# Mutating a minibinder against a DUF2249 protein

The target is a DUF2249 domain-containing protein from Pseudomonadota: MDRTLDVSALPAPEPMERILDALADLPPGDRLCVLHRREPYPLYDMLRRMGYRWEISSEDDRYRILISPVPKQQRPISRIRQQGVSRF

The starting binder has 69 residues: NEEEEEENVSREEAKRRLLEFIDYLRERARKSGRFAIAYDMMIEMLEEAIKSASPKEMIKILRDFKDFM

In silico complex, binder last:
């Protein structure tokens, strides 16, 4: 299911913080559609590091970023060490 | 300066502007611990820009960060 979050009228730093909270609360299988006033270039590197993919388009003077988790088949085959790295 | 022209800003001025924004991010991180990792990641990106980017690139990067937040 797609969940829409419109941050296009919010003052800094609410757009960033709202996006991060929504991603943390995103149910498995859902996608997050963000509407932002500006193209959020720093977000892309953050999403990549967190294991998300994204698609961007621009409509009605806003940017739409559709965010979803990267499927396991597109990730490198992991070893046991990699599965526990982030907990240390 | 008539406007924010990326090509006309000196390295010293570009660096000063990035450092001011880094100070702002540090204050935000201290006040909002739940996002501290995200603010720290942004600070690292800006510090790398100070070390390796041209003045023009620094100003563009700063604008991109301000636009994102």
């Amino acid at each position: 299911m797609d969940r829409t979050l419109d941050v296009s009228a919010l003052p800094a730093p609410e757009p960033m913080e709202r996006i991060l909270d929504a991603l943390a609360d995103l149910p498995p299988g859902d996608r997050l559609c963000v509407l932002h006033r500006r193209e959020p270039y720093p977000l892309y590197d953050m999403l990549r590091r967190m294991g998300y993919r994204w698609e961007i388009s621009s409509e009605d003077d806003r940017y739409r970023i559709l965010i979803s988790p990267v499927p396991k088949q597109q990730r490198p085959i992991s070893r046991i060490r990699q599965q526990g790295v982030s907990r240390f | 300066n008539e406007e924010e022209e990326e090509e006309n800003v000196s390295r010293e001025e570009a660096k000063r502007r990035l450092l001011e924004f880094i100070d702002y991010l540090r204050e935000r991180a201290r006040k909002s611990g739940r996002f501290a990792i995200a603010y720290d990641m942004m600070i690292e990106m800006l510090e790398e820009a100070i070390k390796s980017a041209s003045p023009k690139e620094m100003i563009k990067i700063l604008r991109d960060f301000k636009d994102f937040m």

The target site is largely helical. It offers a nonpolar surface, including P13, M16, L20, P40, P42, L43 and M46, alongside the charged E17, D21, R38, D45 and R49. All structures and binding outcomes here are computed, not measured. Each candidate is made from, and compared with, the reference, meaning the best design so far.

## 1. F35Y

The binder is changed by F35Y, and predicted binding improves. Both rings lie against target E17, L20 and D21, but the tyrosine also forms a hydrogen bond to D21. Adding this bond while keeping the packing probably explains the gain. The candidate becomes the reference.

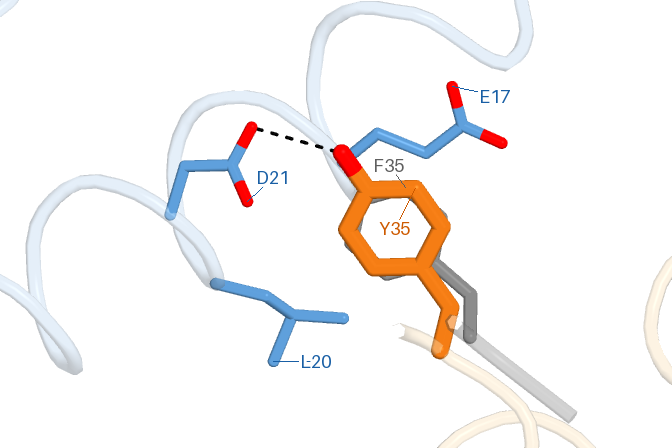
F35Y beside target E17, L20 and D21, with the old side chain gray, the new one orange and target residues blue. These views use one predicted model apiece and draw its polar contacts as dashes; the text follows the consensus of the predictions, so the two can differ.

## 2. M69Q

The M69Q candidate is predicted to perform worse than the reference. The binder's terminal methionine rests on target P13 and M16 and shares a backbone hydrogen bond with M16. Glutamine loses that bond and only grazes target A12 through M16, perhaps because its amide suits the nonpolar patch poorly. M69 stays.

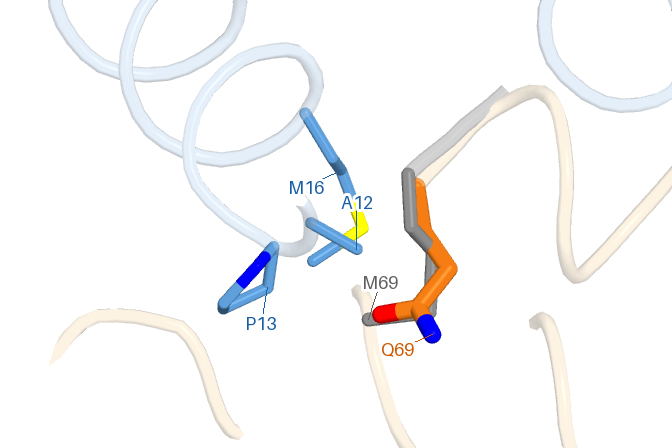
M69Q near target A12, P13 and M16.

## 3. E20R/R28K/F65H

If E20R/R28K/F65H is introduced, binding is expected to improve. In binder helix 2, position 20 has no lasting target contact either way, while K28 gives up a salt bridge to target E17 and only brushes P13. In helix 4, H65 sits on target P42 as phenylalanine does. Binder M42 also leaves target M16.

These contacts do not explain the gain, and this comparison cannot credit any one mutation. All three enter the reference.

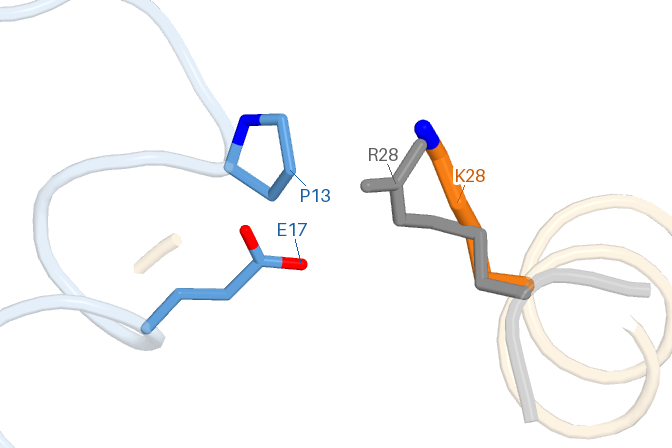
R28K with target P13 and E17.

## 4. M69A

Modelled binding after M69A moves sharply downward. Alanine touches target M16 but loses the P13 contact and the backbone hydrogen bond. Binder M42 and F68 gain some packing, yet M45 leaves target P42 and F68 loses its backbone hydrogen bond to target H36. A long terminal side chain may help seat its neighbours. The reference is unchanged.

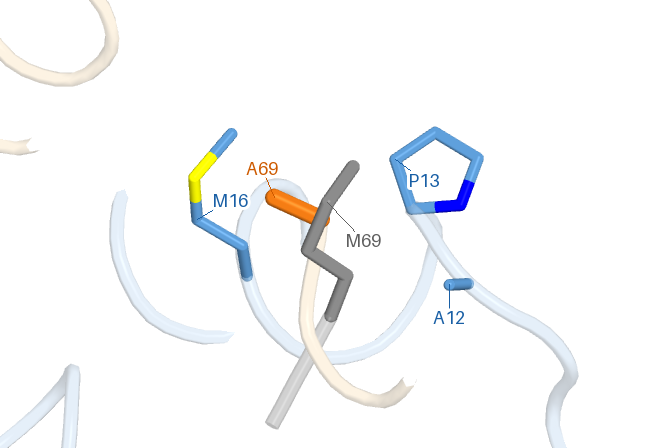
M69A near target A12, P13 and M16.

## 5. Y24R/K28R/D64Q

With Y24R/K28R/D64Q, binding is expected to decrease greatly. Binder position 24 remains without a stable target contact, while R28 settles more fully onto target P13, and Q64 onto Y41 and P42. Elsewhere, binder M45 loses target P42, and F68 gains target P15 but loses M46 and the bond to H36. Those losses may outweigh the added packing, though no single mutation can be blamed. None is kept.

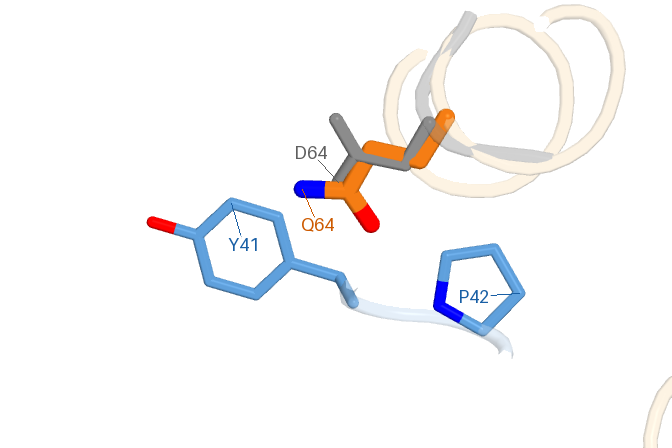
D64Q beside target Y41 and P42.

## 6. Y39H

For predicted binding, Y39H is very harmful. In binder helix 3, tyrosine covers target M16 and hydrogen-bonds to E17. Histidine hardly reaches M16 and makes no such bond, suggesting that the smaller ring cannot do both jobs. Other contacts shift too, with binder F68 again losing target H36 and M46. Y39 is retained.

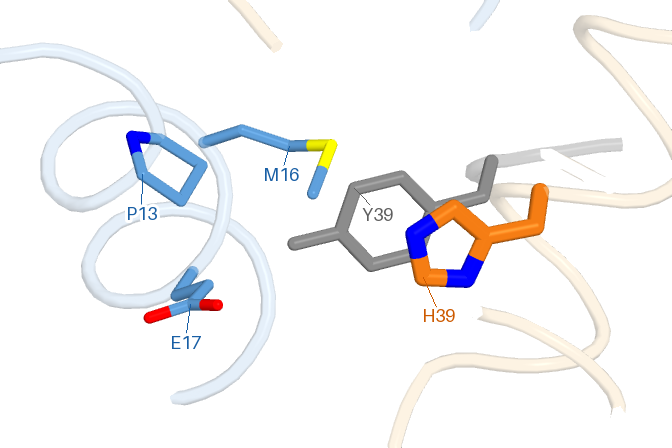
Y39H with target P13, M16 and E17.

## 7. M42I

The binder is changed by M42I, and a large predicted impairment follows. Either helix 3 residue touches target M46, but binder M45 loses target P42, F68 trades target M46 for I19, and M69 trades target P13 for M16. Isoleucine branches next to the backbone, which may strain the helix or displace its neighbours. The mutation is dropped.

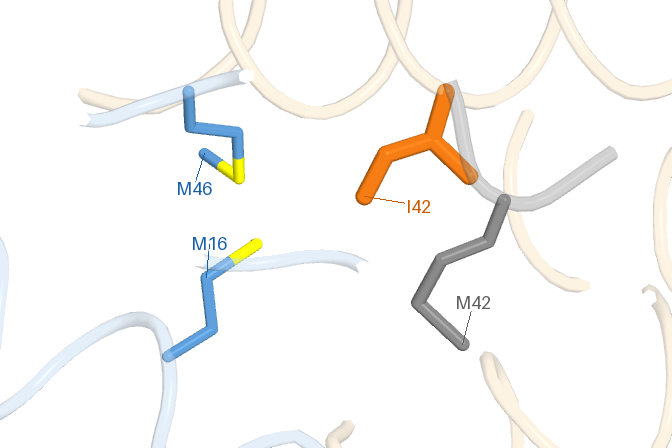
M42I near target M16 and M46.

## 8. F68I

The F68I candidate performs far worse than the reference in the prediction. From binder helix 4, phenylalanine nestles among target M16, P40, P42, L43 and M46. Isoleucine keeps most of these partners but loses M46 and the backbone hydrogen bond to target H36. It probably fills this hollow less well than a flat ring does. F68 stays.

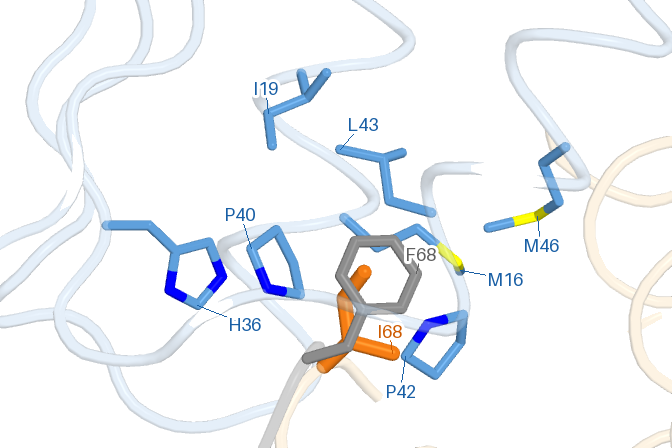
F68I among target M16, H36, P40, P42, L43 and M46.

## 9. K28A/Y39R/M69L

If K28A/Y39R/M69L is introduced, binding is predicted to weaken greatly. The candidate cannot be placed reliably on the target, so its new contacts are unknown. It replaces both the binder tyrosine that engages target M16 and E17 and the methionine on target P13, along with the lightly engaged K28. Their effects cannot be separated, and the reference stands.

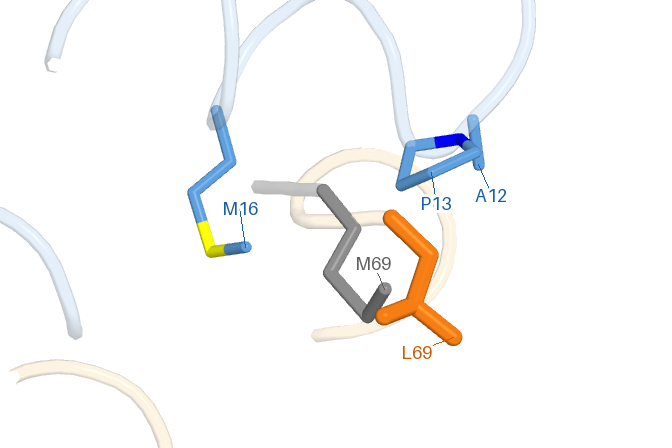
M69L near target A12, P13 and M16, with the candidate laid onto the earlier design's pose.

## 10. H65F

Computed binding after H65F moves downward. This reverses one mutation from candidate 3 and so isolates a preference for histidine in this background. Both rings lie against target P42, leaving the difference unexplained by contacts. H65 is kept.

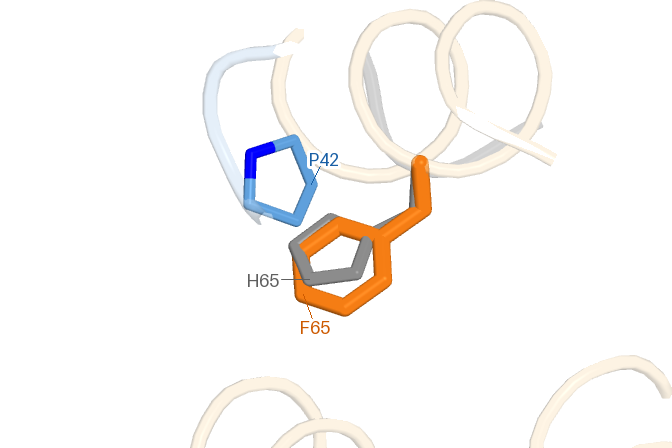
H65F beside target P42.

## 11. D64F

With D64F, binding is expected to decrease. The aspartate in binder helix 4 only skims target Y41 and P42, whereas phenylalanine presses against both. Closer packing is therefore no guarantee of improvement. The aspartate's charge or small size may matter, though the contacts do not show how. D64 remains.

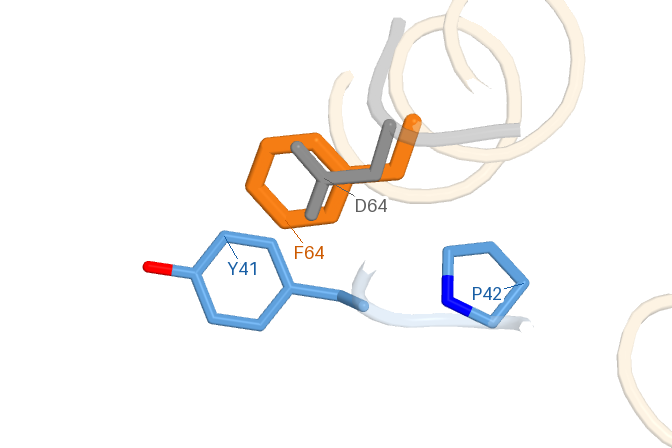
D64F beside target Y41 and P42.

## 12. F68W

For modelled binding, F68W is strongly detrimental. Tryptophan reaches target P15, I19 and E39 and hydrogen-bonds to the E39 backbone, but gives up L43, M46 and the backbone bond to H36. Binder M45 also loses target P42. Taken with F68I, this suggests a hollow matched to phenylalanine in size and shape. The reference keeps F68.

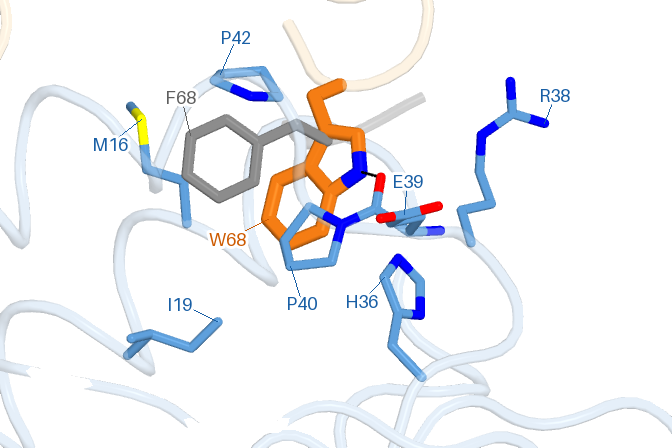
F68W among target M16, I19, H36, E39, P40 and P42.

## 13. M69L

The binder is changed by M69L alone, and predicted binding is impaired. Leucine preserves the contact with target P13 and the backbone bond to M16, and adds packing against A12 and M16. However, binder M45 loses target P42. Methionine's flexible, unbranched, nonpolar chain may fit this terminus better than any replacement tried, and it stays.

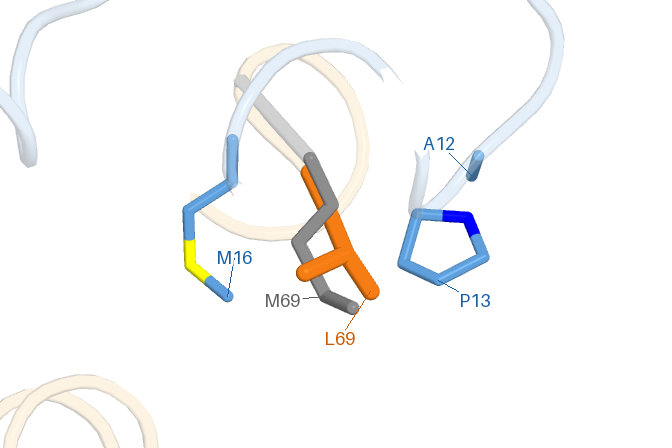
M69L near target A12, P13 and M16.

## 14. Y35F/D64Q/H65F

The Y35F/D64Q/H65F candidate is predicted to perform far worse than the reference. Binder F35 lacks the hydrogen bond to target D21, Q64 leans more fully on target Y41 and P42, and F65 still meets P42. Candidates 1 and 10 each disfavor one of these phenylalanines, so both plausibly contribute, while the share of D64Q is unknown. All three mutations are discarded.

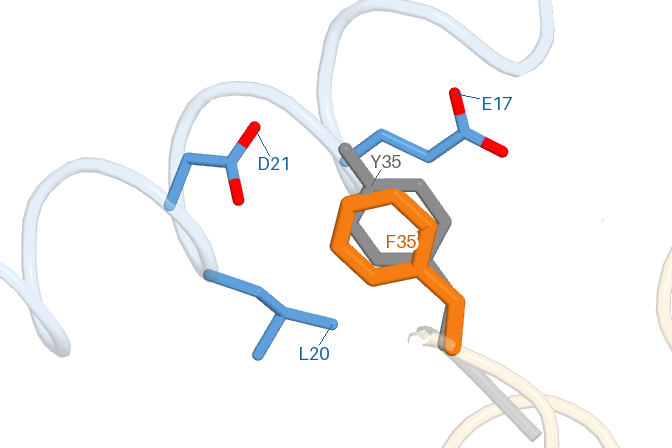
Y35F beside target E17, L20 and D21.

## 15. M42L

If M42L is introduced, binding is expected to improve. The side chain's contact switches from target M46 to M16, which binder Y39 and F68 also touch. Leucine branches one carbon farther out than isoleucine and suits helices better, which may let it join this nonpolar cluster comfortably. The candidate becomes the reference.

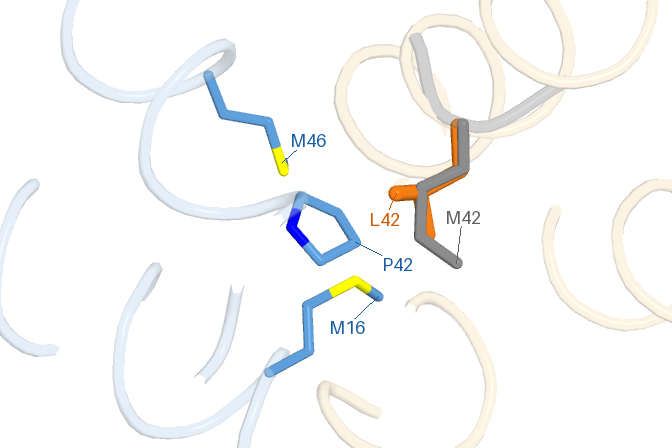
M42L with target M16, P42 and M46.

## 16. A38S

Modelled binding after A38S moves steeply downward. Both side chains sit against target L20 from binder helix 3, so the contacts alone offer no explanation. A plausible cost is placing a hydroxyl against a hydrocarbon side chain that cannot hydrogen-bond to it. A38 is retained.

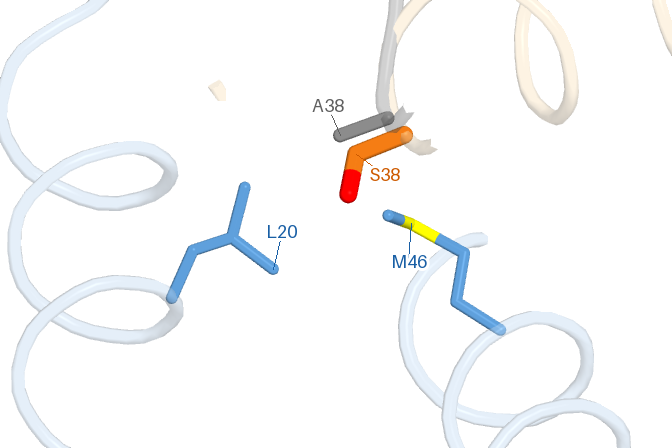
A38S near target L20 and M46.

## The resulting design

Candidate 15 is the best overall, carrying E20R/R28K/F35Y/M42L/F65H. It is predicted to bind far better than the starting design, and its interface is modelled with confidence.

Its sequence is: NEEEEEENVSREEAKRRLLRFIDYLREKARKSGRYAIAYDMLIEMLEEAIKSASPKEMIKILRDHKDFM

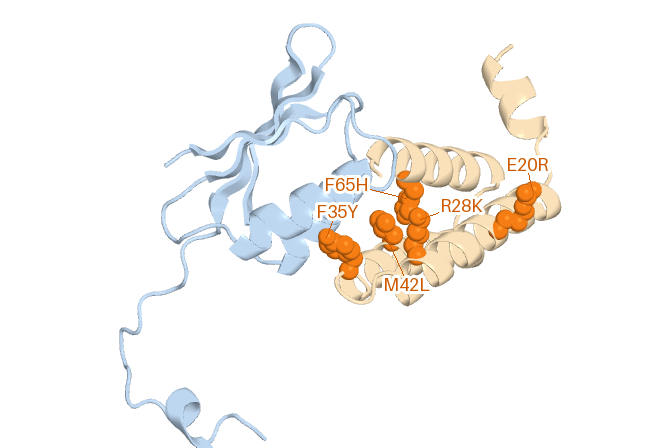
The final complex, with the target pale blue, the binder pale orange and side chains that differ from the start as orange spheres.

## What this target wants

The predictions favor a closely fitted nonpolar core. On the binder, this means phenylalanine at 68 among target M16, P40, P42, L43 and M46, leucine at 42 against target M16, methionine at 69 on target P13, and alanine at 38 on target L20. Binder M41 and M45 extend the packing, though neither is varied here.

Around the core, they favor rings with polar groups: binder Y35 and Y39 hydrogen-bond to target D21 and E17, respectively, and H65 rests on target P42. Binder R34, E44 and D67 form salt bridges with target D21, R49 and R38, although their value is untested.

The predictions disfavor resizing the binder's rings at 39 and 68, isoleucine at 42, a hydroxyl at 38, a bulky aromatic at 64, and alanine, glutamine or leucine at 69. They appear to reward a side chain's fit more than the extent of its contacts.